Mutations in a nanobody designed against thiosulfate dehydrogenase

The target is the large subunit of a bacterial thiosulfate dehydrogenase [quinone].

Target sequence: MKFLAPYEGTIFGVMRILIGLLFMQHGLQKVFGLFGGMPPEAPIFVKWVAGLIELVGGAMVAAGFMTRIAAFLCSGLMAAAYFMAHFGEGFFPIENGGELSILYCWIFLLIAAHGAGKFSVDGDGA

Starting nanobody, numbered sequentially along the chain: QVQLVETGGGLVQAGGSLRLSCAASGNLYYILRMGWYRQAPGKQRELVAAIKIGDIIIYADSVQGRFTISRDNAKNAVYLQMNSLTPEDTAVYFCNAALVGPPTSPYRYDYWGQGTQVTVSS

Here is the predicted structure of the unmutated complex.
């Protein structure tokens, strides 16, 4: 089944944009308090380190600007989120609520390995 | 600010039953676990029962078969039905919740209620 193969580059580019925009929502929530904001007792590093990586890193991935570095940082943040916030609640991700962090981690790692692709500031092939 | 409010504690004779309730209020983005702990005088706080994501339920061995935990997702509440109570069940019972802000947050928040006294007389 190969009828999607000619569209791989377009699909990747659109996926990167959408994943970056989805990730930005979490940064907007942490940094600017949108979508209900963060609990008041949230540690400062959650707001300023995680929030800025999500906001700025997500925007950079969506635009395809310095894509590999931005995606790698976003991937690292999601690995940290999984082990710091979810792993202690159970070994299996279905039990600990961490499936979303795992998915973001690997999607961003794939983007970092692949490069920006189509519809990017870096340019296809970068 | 997340708040947990326990109700339903009190004095009961051995063999009797009590039903504890815990209502969570405030900004409850993503609840990973809710449950009950207890602390008897001179002892460490111990897990009694918990409901995790996916409706996975955990009981302490000492209460298995006698206590039943349940929840109402619409009210963000958990309930502990305690049957066949013995004096050894006498303790302060605390509601506990573990949650994250967004699921992508690298920080888990633990919240505790004020506790409710359960006393089982002979």

All structures and effects on binding described here are computed, and none has been measured.

1. The starting design, the first reference, receives R to L at position 33 (CDR1) and Y to V at position 107 (CDR3). R33 forms a salt bridge with target E89, and Y107 lies against target P43, F45 and V46. The mutant ranks far lower and has no reliable modelled pose. Lost charge pairing, reduced hydrophobic coverage or both could be responsible.

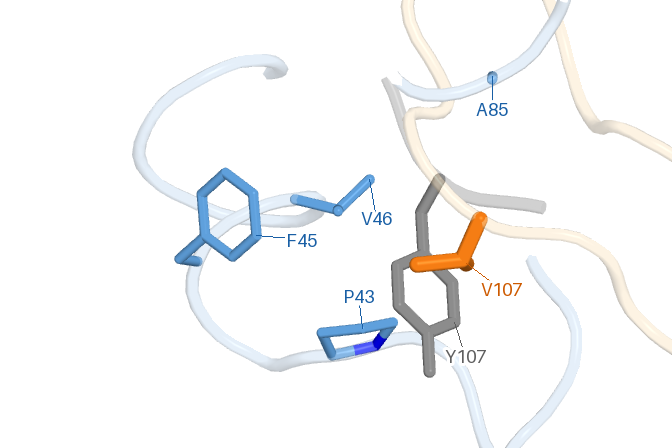
Y to V at position 107, with the old side chain gray, the new one orange and target P43, F45, V46 and A85 blue. Each close-up shows one of several predicted models, with close polar atoms joined by dashes; only those that persist from model to model count as bonds in the text.

2. This mutant combines R to Y at position 33 with S to D at position 105 (CDR3). R33 pairs with target E89, while S105 only grazes target K30, M38, V46, A81 and A85. It is inferior by the score, and its placement is uncertain. The salt bridge is again forfeited, but a carboxylate in largely nonpolar surroundings may also be costly.

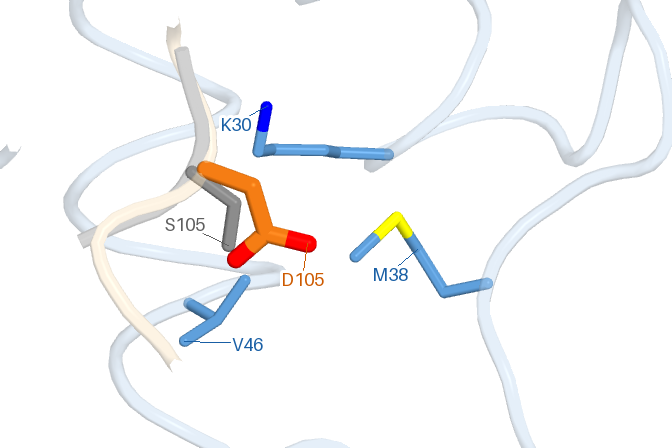
S to D at position 105, near target K30, M38 and V46.

3. The mutation I to N at position 53 (CDR2) replaces a side chain resting on target E95. The ranking is essentially unchanged, so the reference stays. N53 hydrogen-bonds to the backbone of target I94 and touches E95 and G97, while binder K52 gains a salt bridge with E95. These polar gains may merely offset the cost of shedding water.

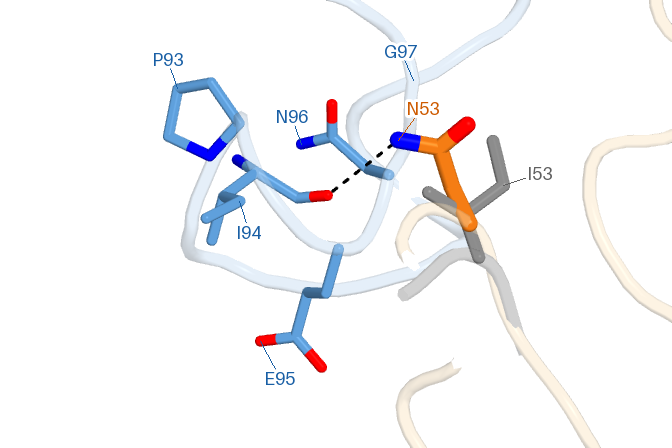
I to N at position 53, beside target I94, E95 and G97.

4. CDR1 receives Y to T at position 30 and L to M at position 32. Y30 scarcely reaches target G97, and L32 packs against target E89. The pair is predicted to destabilize the complex. Without a dependable pose, lost packing cannot be distinguished from a change in loop shape.

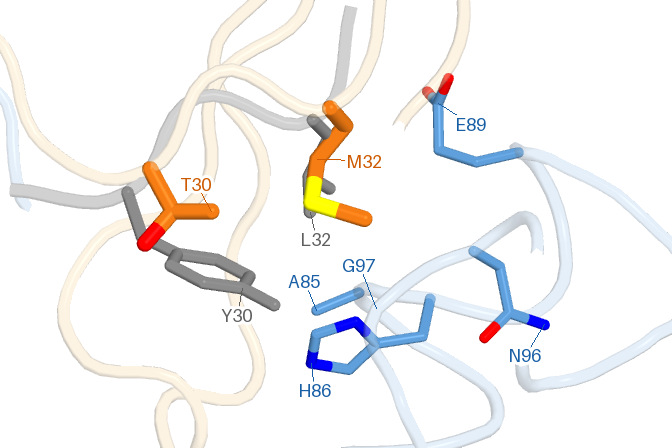
L to M at position 32 and Y to T at position 30, with target H86, E89 and G97.

5. The mutation Y to L at position 29 (CDR1) removes a residue that hydrogen-bonds to the backbone of target G36 and G37 and covers G37, M38 and P39. The mutant ranks level with the reference and is not kept. L29 only brushes target Q29 and G37, which suggests that the tyrosine contributes less than its contacts imply.

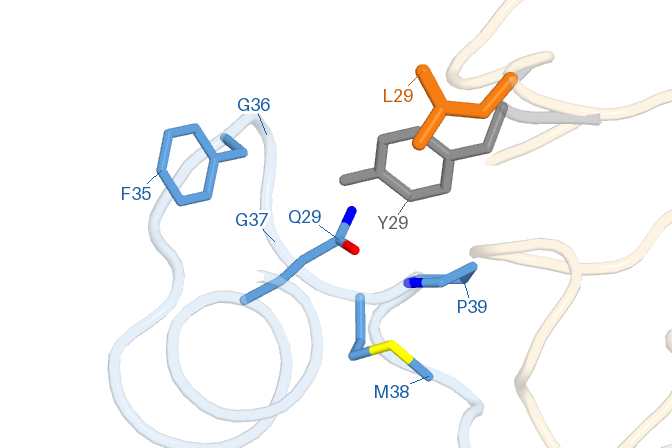
Y to L at position 29, alongside target Q29, G36, G37, M38 and P39.

6. Here K to H at position 52 (CDR2) accompanies T to L at position 104 (CDR3). K52 hydrogen-bonds to the backbone of target E89; T104 hydrogen-bonds to target H26 and E54 and packs against H26, M78, L100 and Y104. The mutant ranks worse, with no trustworthy pose. Leucine cannot satisfy the threonine's polar partners, and histidine lacks lysine's reach, so either may contribute.

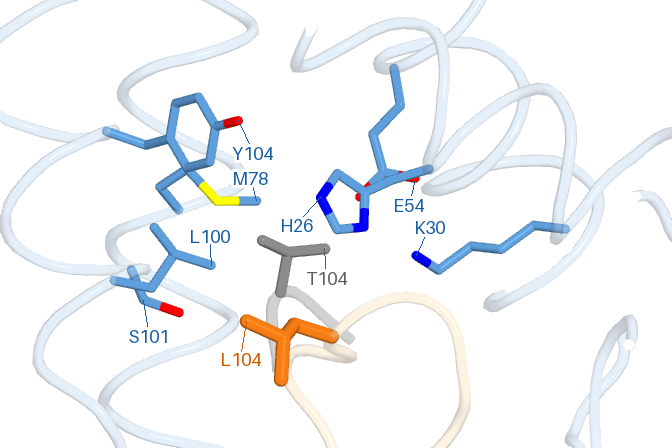
T to L at position 104, overlaid on the earlier design's pose, among target H26, E54, M78, L100 and Y104.

7. The mutations are I to L at position 56 (CDR2) and Y to L at position 111 (CDR3). I56 touches target E95, and Y111 packs against and hydrogen-bonds to target E41. Predicted stability hardly moves, and the reference stands. L56 still meets E95, but L111 has no lasting contact. Binder P102 and P103 gain contacts while Y29 and I53 lose some, so the bond to E41 appears dispensable or readily compensated.

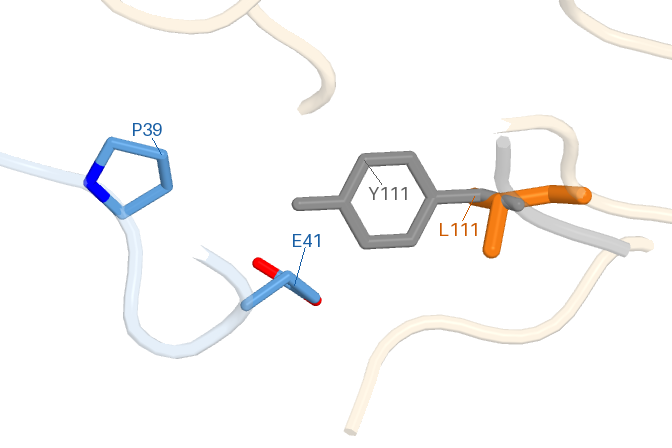
Y to L at position 111, near target P39 and E41.

8. This mutant pairs I to P at position 53, which contacts target E95, with T to S at position 104, which lies among target H26, E54 and M78. It ranks lower and cannot be placed with confidence. Proline may distort CDR2, while serine keeps the hydroxyl but gives up a methyl group available for packing.

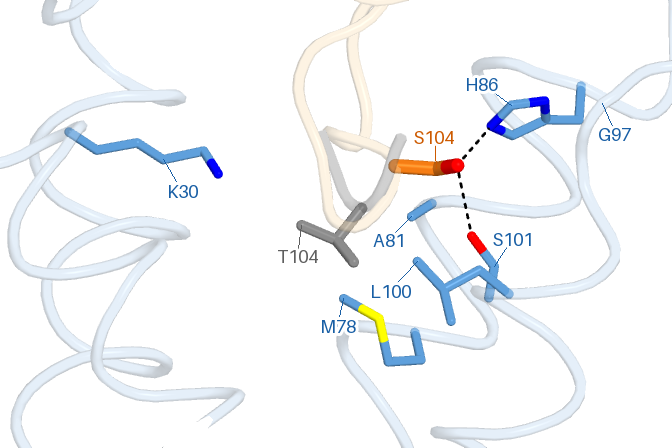
T to S at position 104, with target K30, M78, L100 and S101.

9. The mutation P to R at position 102 (CDR3) replaces a ring lying against target H26, Q29 and M38. It is predicted to stabilize the complex, and the mutant becomes the reference. R102 retains contact with H26 and Q29 and hydrogen-bonds to the backbone of target F35, although binder P103 and T104 lose their bonds to target S101 and E54, respectively. A polar, less constrained residue probably suits this site.

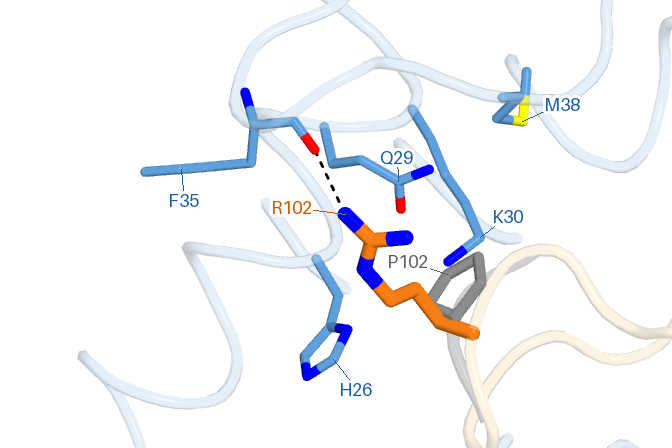
P to R at position 102, beside target H26, Q29, F35 and M38.

10. The mutation T to A at position 104 trims a side chain that hydrogen-bonds to target H26 and packs against H26, M78, L100 and Y104. By the score, the mutant is far inferior. A104 reaches only M78. This isolated change suggests that the pocket needs both filling and a polar partner.

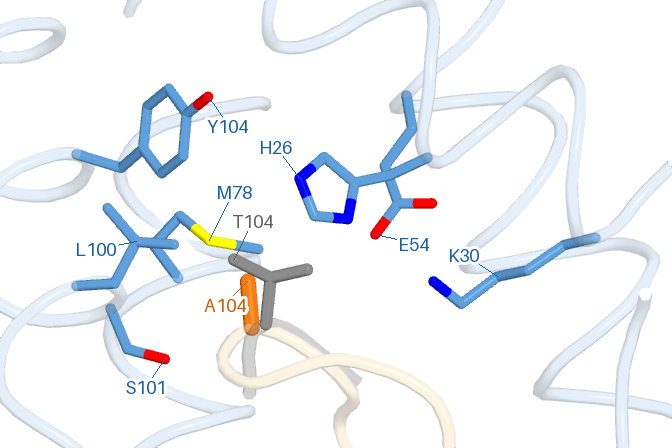
T to A at position 104, among target H26, M78, L100 and Y104.

11. CDR3 receives R to S at position 102 and R to K at position 108. R102 contacts target H26, Q29 and F35; R108 lies against target A85 and forms a salt bridge with E89. The mutant ranks higher, and both mutations are carried forward. K108 preserves the arginine's contacts, and S102 hydrogen-bonds to target H26 and K30. Binder G101, T104 and K52 gain polar contacts with target Q29, K30 and E95, respectively, while T104 leaves target L100. A richer polar network may explain the gain, though neither mutation is tested alone.

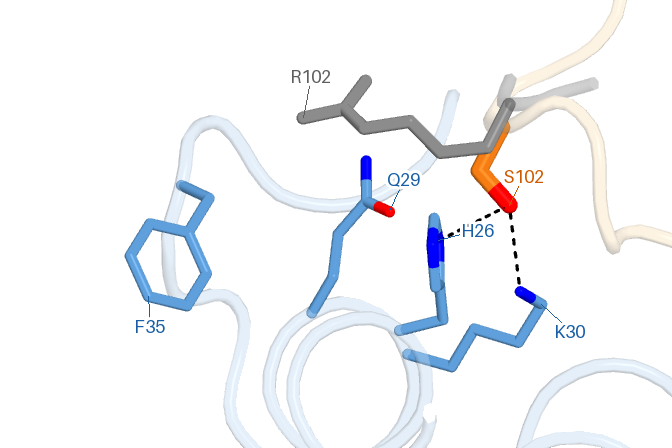
R to S at position 102, with target H26, Q29, K30 and F35.

12. The mutations are T to Y at position 104 and Y to M at position 111. T104 now hydrogen-bonds to target K30 and E54 and packs against H26, M78 and Y104, while Y111 bonds to target E41. A large destabilization is predicted, and no credible pose emerges. Since position 111 tolerated leucine in mutant 7, crowding at 104 is the likelier cause.

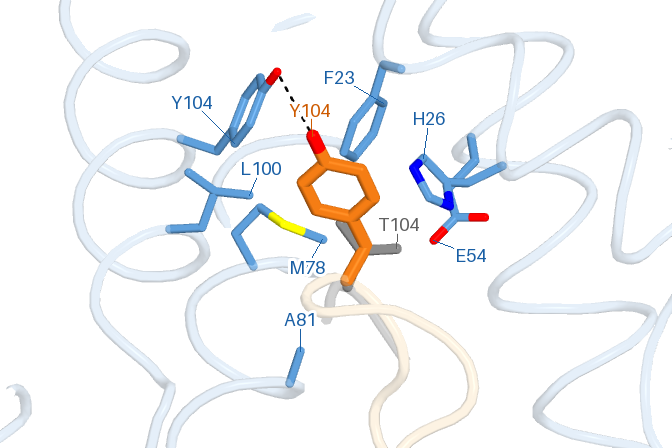
T to Y at position 104, among target F23, H26, E54, M78 and Y104.

13. This mutant carries G to D at position 101 (CDR3) and T to E at position 104. The backbone of G101 hydrogen-bonds to target Q29, and T104 bonds to target K30 and E54. It proves superior by the score and becomes the reference. D101 keeps the backbone bond and touches target M38, and both new carboxylates form salt bridges with K30, which loses its bond to binder S102. E104 also hydrogen-bonds to target H26 but sits near the like-charged E54. Charge pairing with K30 is the probable benefit.

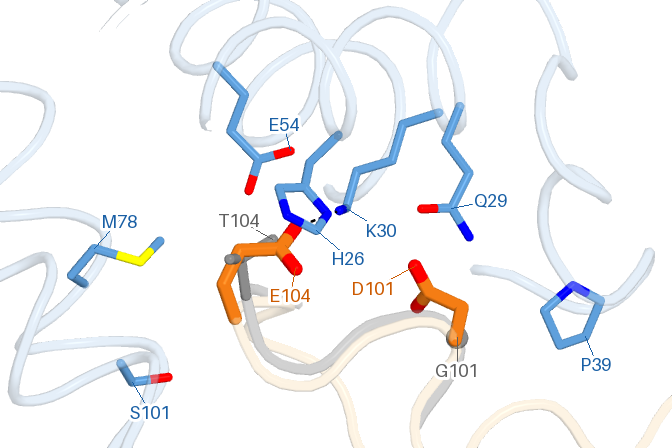
T to E at position 104 and G to D at position 101, with target H26, Q29, K30, E54 and M78.

14. Here S to Y at position 102 joins K to F at position 108. S102 hydrogen-bonds to target H26, and K108 contacts target A85 and pairs with E89. The mutant ranks much worse, and its pose is unresolved. Phenylalanine cannot form the salt bridge, and a rigid ring may fit poorly at 102, but the effects cannot be separated.

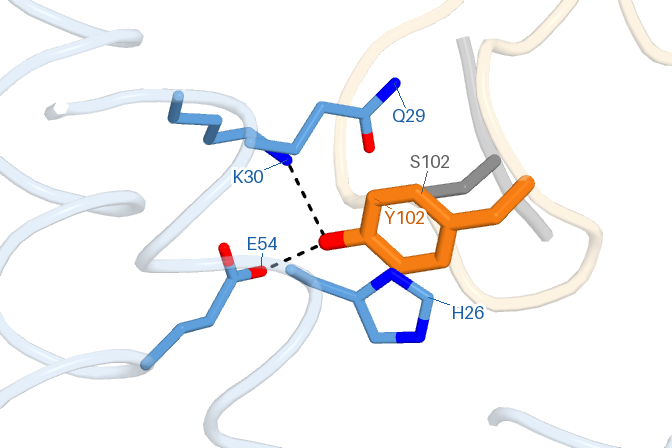
S to Y at position 102, near target H26, Q29, K30 and E54.

15. The mutation E to T at position 104 reverts the residue that bonds to target H26 and K30 and lies close to E54. The two designs rank about equally, so the reference keeps E104. T104 hydrogen-bonds to E54 and packs against target F23, H26, M78 and Y104. Glutamate's salt bridge may be offset by repulsion from E54, and the comparison points to D101 as the main source of the gain in mutant 13.

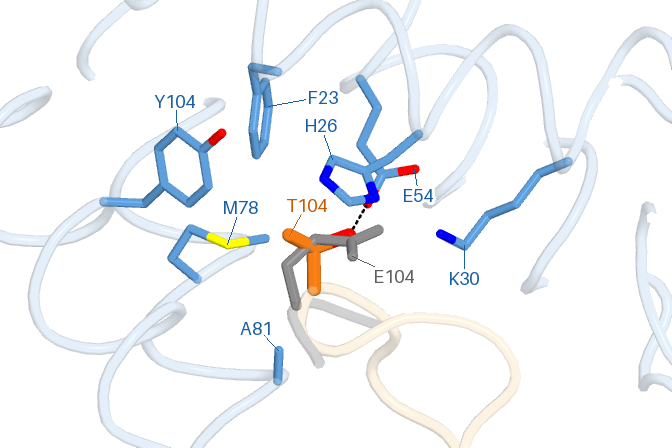
E to T at position 104, among target F23, H26, K30, E54 and M78.

16. This mutant combines S to H at position 102, which bonds to target H26, with Y to W at position 107, which covers target P43, F45 and V46. It is predicted to destabilize the complex greatly. Both new residues keep those contacts, and W107 adds target M84. However, binder D101 loses target Q29 and M38, and E104 loses its packing against E54. The added bulk may displace the loop, although these modest shifts do not fully explain so large a drop.

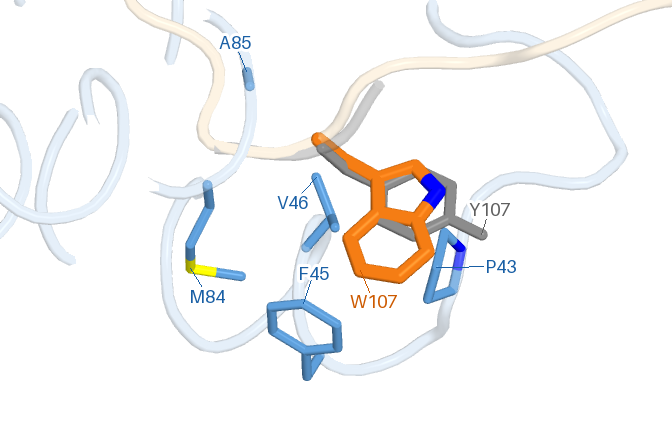
Y to W at position 107, against target P43, F45, V46 and M84.

17. The mutation V to S at position 100 (CDR3) alters a residue packed against target H86. The result ranks lower. S100 makes no persistent contact, binder L32 also loses H86, and binder Y29 loses contacts with target G36 and G37. Valine's nonpolar bulk probably helps seat the neighboring CDR1 as well.

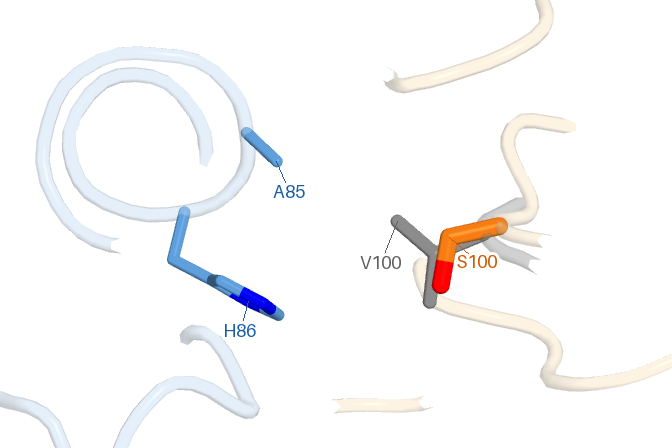
V to S at position 100, beside target A85 and H86.

18. The mutation L to N at position 32 replaces a side chain lying against target H86 and E89. This mutant is inferior by the score. N32 keeps only E89, and binder S102 switches its hydrogen bond from target H26 to K30. As with mutant 17, the loss of nonpolar packing on H86 is a plausible cause.

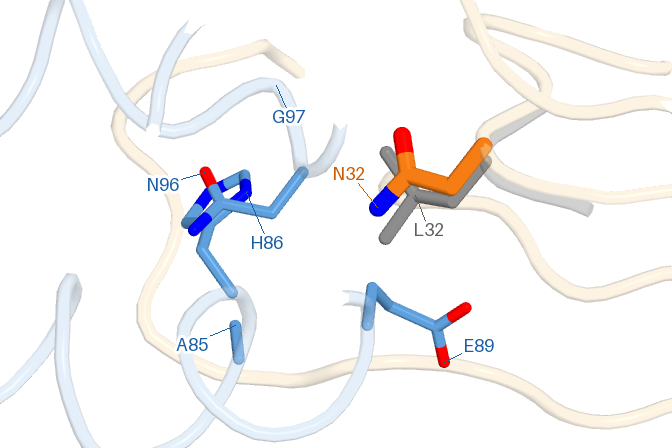
L to N at position 32, with target A85, H86 and E89.

The best design overall is mutant 13, which ranks far higher than the start and has a confidently predicted interface. It differs by G to D at position 101, P to S at position 102, T to E at position 104 and R to K at position 108.

Final sequence: QVQLVETGGGLVQAGGSLRLSCAASGNLYYILRMGWYRQAPGKQRELVAAIKIGDIIIYADSVQGRFTISRDNAKNAVYLQMNSLTPEDTAVYFCNAALVDSPESPYKYDYWGQGTQVTVSS

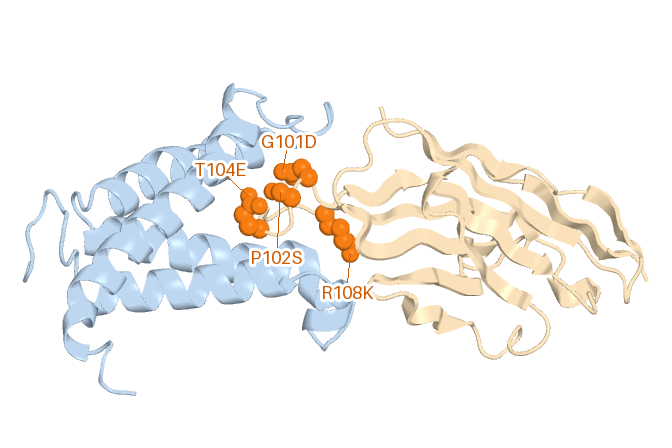
The whole final complex, with the target pale blue, the binder pale orange and the side chains that differ from the start as orange spheres.

Against this target, the predictions favor a CDR3 that presents polar groups to target H26, Q29 and K30. This means aspartate at binder position 101, a hydrogen-bonding residue such as serine at 102, and threonine or glutamate at 104, where the side chain also packs against target M78 and Y104. They favor nonpolar residues, V100 and L32, against target H86. Every well-ranked design also retains R33 and a positive charge at 108 for target E89, and Y107 over target P43, F45 and V46, although these positions are only changed in combination with others. Binder positions 29, 53, 56 and 111 appear more permissive.

The clearest changes to avoid are alanine at 104 and small polar replacements at 32 or 100. With less certainty, because they come from paired mutations, the predictions also disfavor leucine, serine or tyrosine at 104, aromatic rings at 102, valine or tryptophan at 107, and loss of the positive charges facing target E89.